# A nanobody at an acidic loop surface of a bacterial acetyltransferase

This site on a bacterial acetyltransferase poses a problem of mixed chemistry. It consists mostly of loops, where aspartates and glutamates lie among nonpolar side chains and exposed backbone. A binder has to cover the nonpolar patches while finding partners for the polar groups it shields from water.

Target sequence: MSVIDEKLQRFENIIFSDVDSKVNATIEEADRYKENALSEHHEQIMDKYFDYEIKGCFEDLFQHESLDGMNFVLSMGDISIREKLYRKIVNKGGIIPTLIHPTAIVSKRAQIGNGVMILPQSIVQADAKIGDNTVITMNSTVSHASMIGCHCFISGHCIIGAYVEIEDRVHIGQGVTIVSGAVNIIGENSVLGAGSVLRNDIKPNSIYLGNPARFVKRNE

Starting nanobody: QVQLQESGGGLVQAGGSLRLSCAASGSISDDYRVGWYRQAPGKQRELVAHSWGSDYTKYADSVKGRFTISRDNAKNTVYLQMNSLKPEDTAVYYCNAKDWLRSGERYNYWGQGTQVTVSS

Predicted complex (target, then binder):
């Protein structure tokens, strides 16, 4: 993921098709994906991305009438781009499998949606729920019975307390602590800035930051 | 697809009670988060109460102790019992059911709303 993050800032929208649902999410491990790499940037369709050959762009992919039977991995971290691509692929019958790194610890009682990425050394405890297309990056904990919606991005080294509801399209910054018993809900389309300690609910469409975290502005 | 229809709204004096009902046209299993939201004129829609599974409920601070959410899965119906009503409870109340695991508007259902007006 870290190598992906550094490179993806310039080539944010790479789709890997025809992937095995058991393969790690890192593009460095995806030799069988290199003929299926696609780029958002049309002018770069013949270039390589790391060891992967760029076979085309998103527009080429979406000219297909159907994506039935095809598997895809979304490598970018930007929530709005991930959501748009997820919806387009799934609406055309494409499959975006859930990828869980072998070092992650995911309870058998957790319920995990489609297209979820759970990166190394993360912990998902009993009765947690994680919606479609959500990314939990490395070394983050989702405590028991917490519910994370769809299209969320949980950055590294986060601790999400128990019984917390995180609605759709929420971005949790690196090193955030969400205190059990103090937080019930984090409203949709909100951002919690890196290093924050959250001790109260977040309204939808809001940006919060600090310790204790406070409202900064609307997320437009 | 699930369609939601609220009922039980109306005009009530402060201190009174109302019970809102939300009938679903399809099965709403324990995997759905069900809830009530409200929106006063000129305000953002705000959470009133959520329920998911048999064991979990959440309430907005402004309604704790006065409102109770419940569900009857056999009848595909969600209820909001509102006691000790105050003028600031005046709003359009919306029922919501969301398949938490799935993305898309077809998995996040809203009713058309029912007006609750609390007079002093």
């Amino acid at each position: 993921m870290s190598v992906i993050d550094e490179k993806l800032q310039r080539f944010e929208n790479i789709i890997f098709s025809d992937v095995d649902s058991k393969v790690n999410a890192t593009i460095e491990e995806a030799d069988r994906y290199k003929e299926n790499a696609l780029s958002e940037h049309h002018e770069q369709i013949m270039d390589k991305y790391f060891d992967y050959e760029i076979k085309g762009c998103f527009e080429d992919l979406f000219q297909h009438e159907s994506l039935d039977g095809m598997n895809f991995v979304l490598s970018m971290g930007d929530i709005s781009i991930r959501e748009k691509l997820y919806r387009k692929i799934v609406n055309k019958g494409g499959i975006i499998p859930t990828l869980i790194h072998p070092t992650a610890i995911v309870s058998k009682r957790a319920q995990i949606g489609n297209g979820v990425m759970i990166l190394p050394q993360s912990i998902v405890q009993a009765d947690a729920k994680i919606g479609d297309n959500t990314v939990i990056t490395m070394n983050s904990t989702v405590s028991h019975a917490s519910m994370i919606g769809c299209h969320c991005f949980i950055s590294g080294h986060c601790i999400i307390g128990a019984y917390v509801e995180i609605e759709d399209r929420v971005h949790i910054g690196q090193g955030v602590t969400i205190v059990s018993g103090a937080v019930n809900i984090i409203g949709e389309n909100s951002v919690l800035g890196a290093g924050s300690v959250l001790r109260n609910d977040i309204k939808p469409n809001s940006i919060y930051l600090g310790n204790p975290a406070r409202f900064v502005k609307r997320n437009e | 697809q699930v369609q939601l229809q609220e009922s039980g709204g109306g005009l009530v004096q402060a201190g009174g009670s109302l019970r809102l009902s939300c009938a679903a046209s399809g099965s709403i299993s324990d995997d759905y988060r069900v809830g009530w939201y409200r929106q006063a004129p000129g305000k953002q829609r705000e959470l009133v109460a959520h329920s998911w599974g048999s064991d979990y409920t959440k309430y907005a601070d402004s309604v704790k102790g006065r409102f109770t959410i419940s569900r009857d899965n056999a009848k595909n119906t969600v209820y909001l019992q509102m006691n000790s009503l105050k003028p600031e409870d005046t709003a359009v109340y919306y029922c919501n059911a969301k398949d938490w695991l799935r993305s898309g508007e077809r998995y996040n259902y809203w009713g058309q709303g029912t007006q609750v007006t609390v007079s002093s």

Residues were numbered sequentially along each chain, without an antibody scheme. All structures and effects came from comparing computed models of the interface, not from measurement. Each round made an edit to the baseline, the best design up to that point.

## The CDR2 flank and the CDR3 serine

In round 1, K58D in CDR2 was evaluated for its effect on binding, and the predicted call was strongly unfavorable. The lysine had rested against target N184, whereas the aspartate variant could not be placed reliably. A short carboxylate probably made a poor substitute for lysine's long hydrocarbon stem beside an already acidic surface.

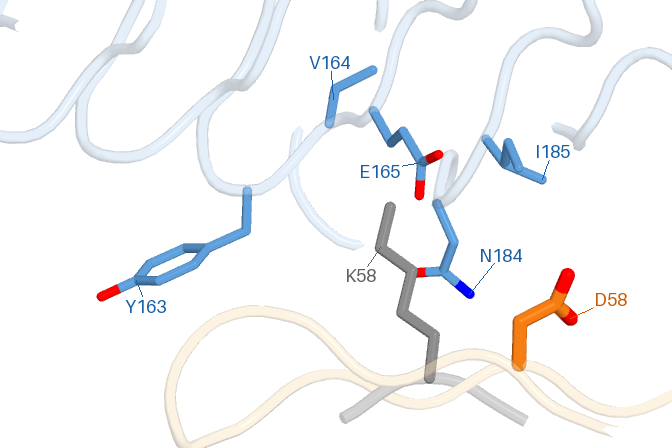
K58D near target E165, N184 and I185, with the old side chain in gray, the new one in orange and target residues in blue. Throughout, dashed lines are the polar contacts of just the one model drawn; only those that persist from model to model count as bonds in the text.

In round 2, the S103R variant was predicted to lose much of its affinity. This CDR3 serine had touched target C150 and H151, hydrogen-bonding to H151 and, through its backbone, to target D132. No dependable arrangement emerged with arginine, which may have been unable to reproduce that close polar fit.

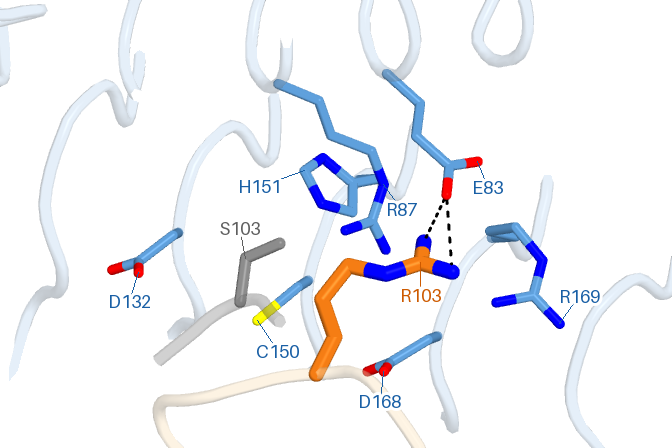
S103R with target D132, C150, H151 and D168.

Versus the baseline, S103N in round 3 was predicted to bind far worse. Its position on the target was also uncertain, leaving no new contacts to interpret. Polarity alone seemed insufficient here, perhaps because an amide differs from serine's hydroxyl in reach and hydrogen-bond geometry.

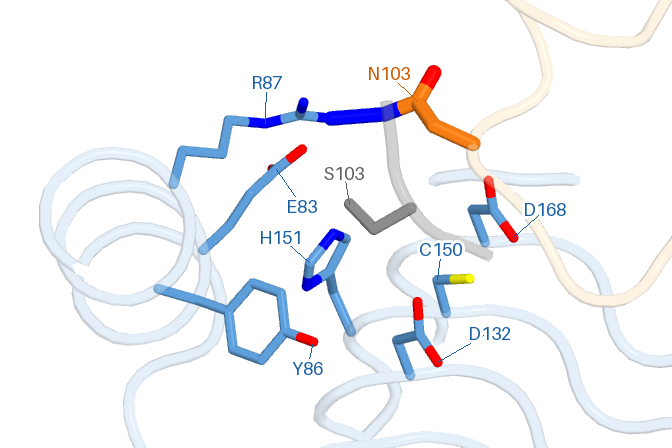
S103N with target Y86, D132, C150 and H151.

## The patch around target M147

Scoring W52R in round 4 suggested poorer predicted binding. The CDR2 tryptophan had lain against target M147 and E165, and arginine kept only M147, forming no salt bridge with the glutamate. Binder R33 also lost its packing against target E165, binder H50 its hydrogen bond to that residue, and binder K58 its contact with target N184. The broad ring may have helped seat these neighbors.

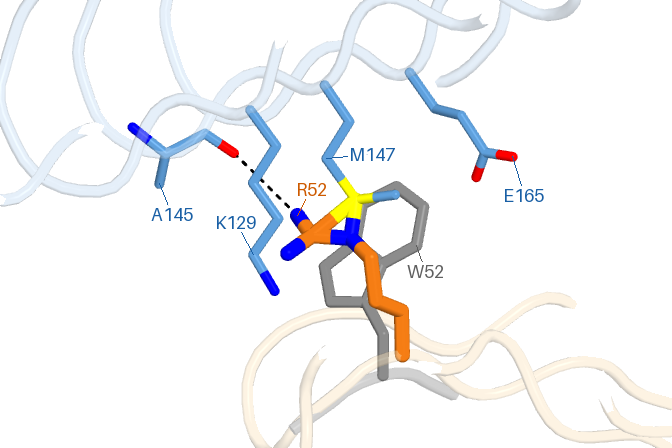
W52R beside target K129, M147 and E165.

Round 5 tested W100F in CDR3, and the computed call was better binding. Tryptophan had covered target M147, I148, G149, E165, I166 and E167, with a hydrogen bond to the I148 backbone. Phenylalanine gave up that bond and the contacts with I166 and E167 but kept the rest. Binder L101 gained packing against target K129 and I130, while binder R33 lost its packing against target E165. The smaller ring possibly let the loop settle more comfortably, and W100F entered the baseline.

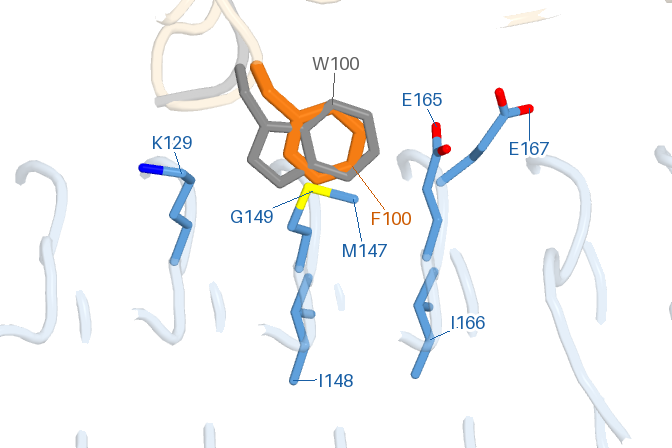
W100F among target M147, I148, G149 and E165.

For binding to the target, L101F in round 6 was predicted to be highly detrimental. The CDR3 leucine had fitted against target Q111, K129 and I130, while its backbone hydrogen-bonded to that of target D132. Phenylalanine yielded no trustworthy complex. A rigid ring may have been too bulky to preserve this close backbone approach.

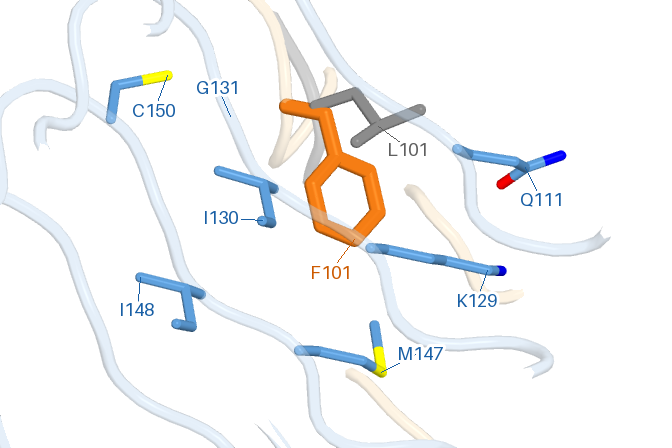
L101F beside target Q111, K129, I130 and G131.

## The CDR2 loop and the charged contacts

In round 7, D55G was evaluated, and the predicted effect on binding was unfavorable. Neither residue held a steady contact with the target from this CDR2 position. Nevertheless, target E165 lost its salt bridge to binder R33 and its hydrogen bond to binder H50. Binder W52 left target K129, hydrogen-bonded to target E165, and packed against both it and target I185. Glycine's flexibility may have rearranged the loop at the expense of more useful interactions.

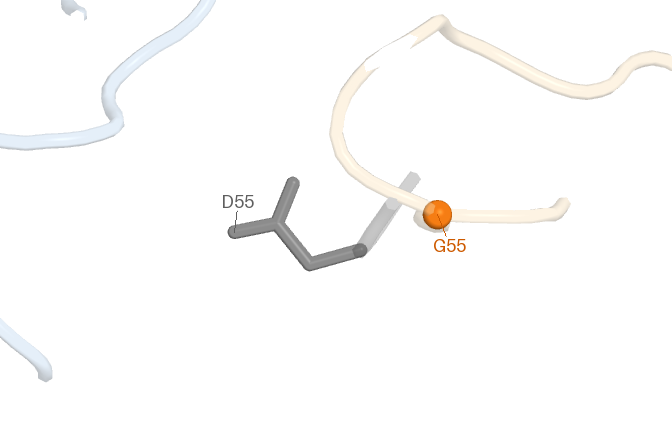
D55G, with the old binder laid onto the new pose and no target residue close enough to draw.

The R33H variant in round 8 was expected to lose substantial affinity. This CDR1 arginine had formed salt bridges with target E165 and E167. Histidine merely grazed target M147, and binder W52 lost contact with target K129. Being shorter and mostly uncharged, histidine was probably ill suited to bridging the glutamates.

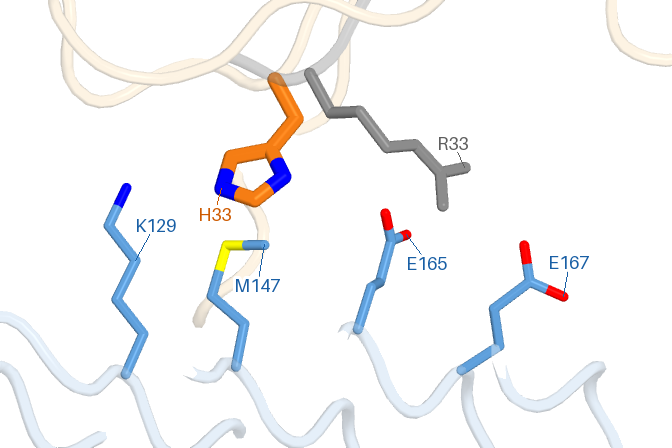
R33H with target M147, E165 and E167.

Against the baseline, K98V in round 9 was modelled as binding far worse. The CDR3 lysine had made a salt bridge with target D168, and the valine variant found no convincing placement. Valine has neither the charge nor the reach for that pairing, which plausibly accounted for the loss.

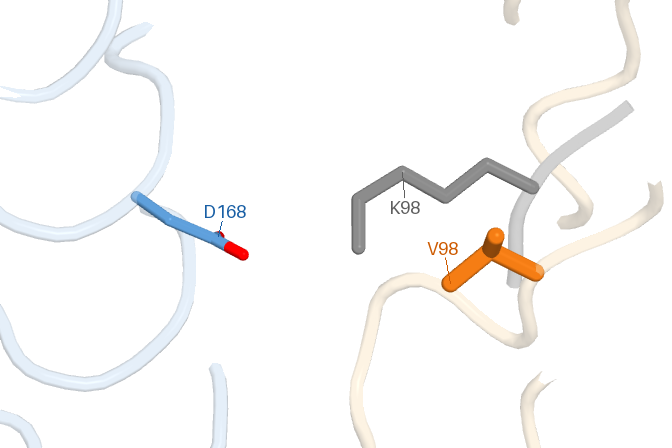
K98V beside target D168.

## The CDR3 center and the CDR1 rim

Scoring F100L in round 10 pointed to much poorer predicted binding. Phenylalanine had spread across target M147, I148, G149 and E165, but with leucine the docking became uncertain. Since both side chains are hydrophobic, shape probably mattered as well as nonpolar character.

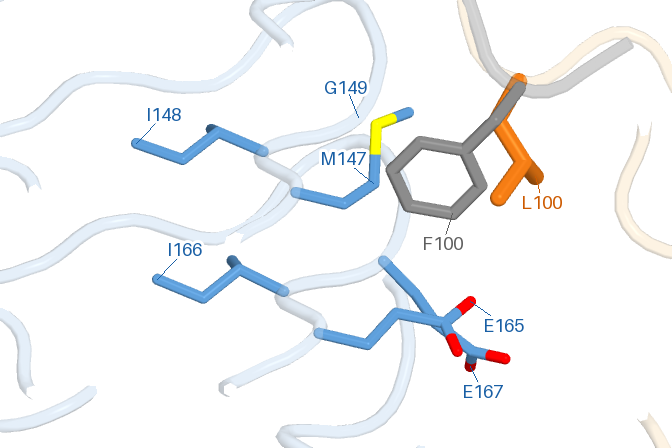
F100L among target M147, I148, G149 and E165.

Round 11 introduced D31N in CDR1, and the computed call was far worse. Both side chains only brushed target Q111 and K129. Elsewhere, binder R33 lost its salt bridge to target E167 and gained contact with target M147, while binder W52 and L101 lost target K129 and I130, respectively. New hydrogen bonds joined binder W52 to the target A145 backbone and binder Y56 to target D127. The interface appeared to have shifted, although the local contacts did not explain why.

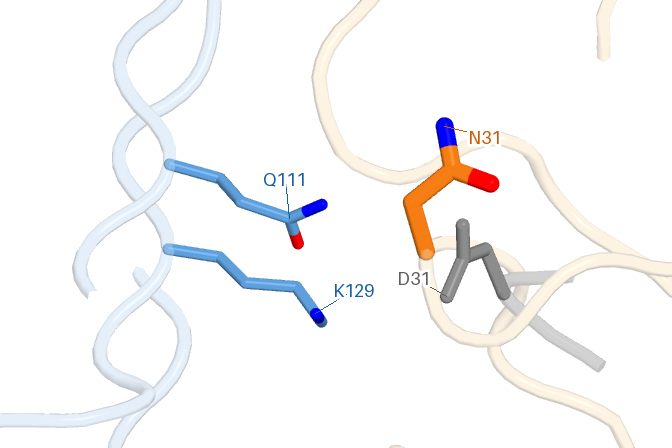
D31N near target Q111 and K129.

## The target N184 and I185 patch and contacts across the CDRs

For binding, K58Y in round 12 was predicted to be beneficial. In the W100F baseline, the lysine had lain against target N184 and I185 and formed a salt bridge with target D201. Tyrosine retained the packing without the bridge, suggesting that covering this patch mattered more than pairing charges. K58Y joined W100F in the baseline.

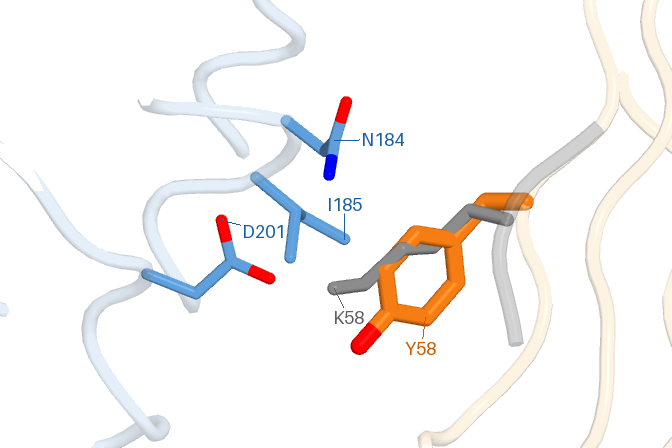
K58Y beside target N184, I185 and D201.

In round 13, F100I was assessed, and the predicted effect was about neutral. Phenylalanine's packing against target M147, I148, G149 and E165 gave way to glancing contacts with target K129, G131, G149, C150 and E165. These did not explain why isoleucine was tolerated when leucine had not been. Branching may have mattered, but the baseline had also changed between those rounds. The binder kept F100.

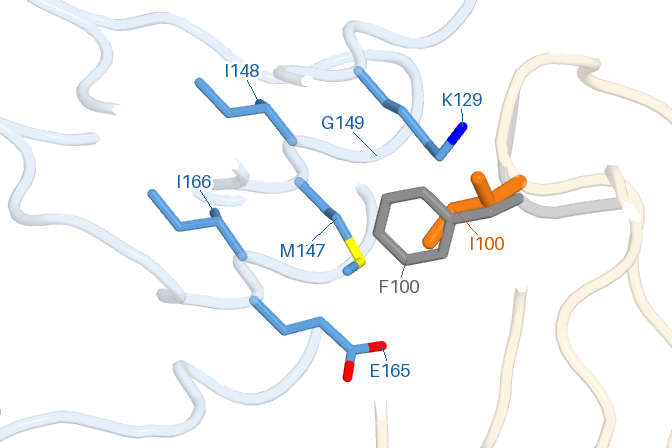
F100I among target K129, M147, G149 and E165.

The D31Q variant in round 14 was predicted to roughly keep its affinity. Aspartate had scarcely reached target Q111, whereas the longer glutamine hydrogen-bonded to it. Such a peripheral bond may have done little more than replace one to water. The result also argued against lost charge as the whole explanation for D31N, though the baselines differed. The binder kept D31.

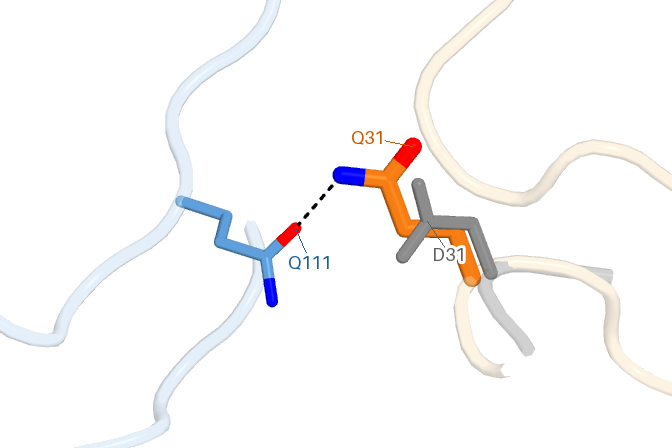
D31Q beside target Q111.

Versus the baseline, Y58L in round 15 was predicted to bind better. Leucine sat against target N184 and I185 just as tyrosine had, so the contacts alone did not distinguish them. Taken with the aspartate and lysine results, this suggested a preference for an uncharged side chain with a compact hydrocarbon surface. L58 replaced Y58 in the baseline.

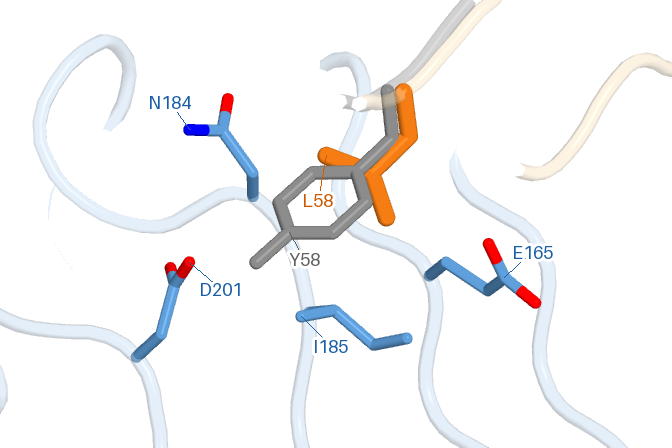
Y58L with target E165, N184, I185 and D201.

Scoring S103Y in round 16 indicated poorer predicted binding. Tyrosine preserved serine's packing against target Y86, C150 and H151 and its backbone hydrogen bond to target D132. It added contact with target R87 and a hydrogen bond to target E83, but lost the one to H151. Binder L101 gained packing against target Q111, while binder Y56 lost its packing against target E165. Serine's particular hydrogen bond may have outweighed the additions. Size alone could not explain this position, since tyrosine cost less than the smaller asparagine had on an earlier baseline.

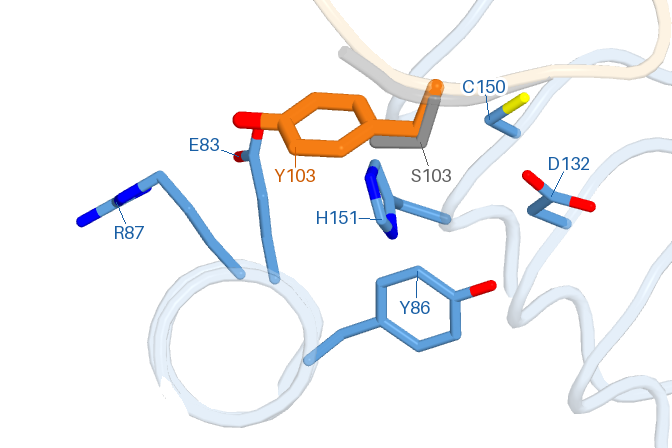
S103Y with target E83, Y86, R87 and H151.

## The interface as a whole

The best design came from round 15 and carried K58L and W100F relative to the start. It was predicted to bind far better than the starting nanobody, with a confidently modelled interface.

Final nanobody: QVQLQESGGGLVQAGGSLRLSCAASGSISDDYRVGWYRQAPGKQRELVAHSWGSDYTLYADSVKGRFTISRDNAKNTVYLQMNSLKPEDTAVYYCNAKDFLRSGERYNYWGQGTQVTVSS

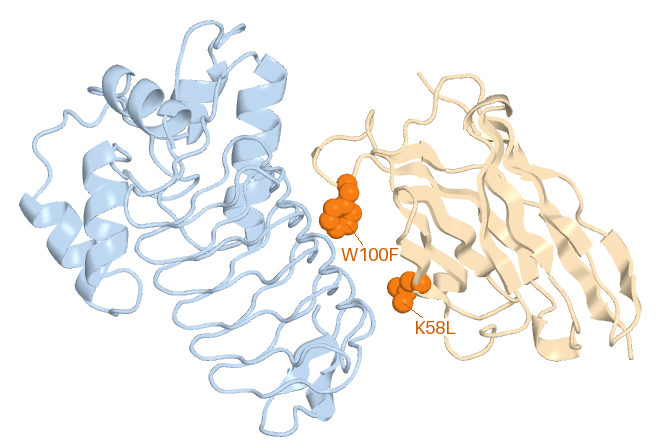
The whole final complex, with the target in pale blue, the binder in pale orange and the K58L and W100F side chains as orange spheres.

The predictions favored positive side chains opposite the main acidic groups: binder R33 for target E165 and E167, binder K98 for target D168, and the unedited binder R102 for target D132. Binder H50 and Y56, also unedited, supplied hydrogen bonds to target E165.

For packing, they favored a broad aromatic at binder position 52 against target K129 and M147, and phenylalanine at 100 over target M147 to G149, with isoleucine about equal. Leucine was preferred at binder position 58 against target N184 and I185, and at 101 along target K129 to G131. Binder position 103 did best as serine, hydrogen-bonded to target H151.

On the binder, the predictions argued against removing the charge at 33 or 98, placing an acid at 58, enlarging 101 or replacing S103. They also disfavored arginine at 52, leucine at 100, glycine at 55 and asparagine at 31, even though those last positions had little or no direct contact with the target.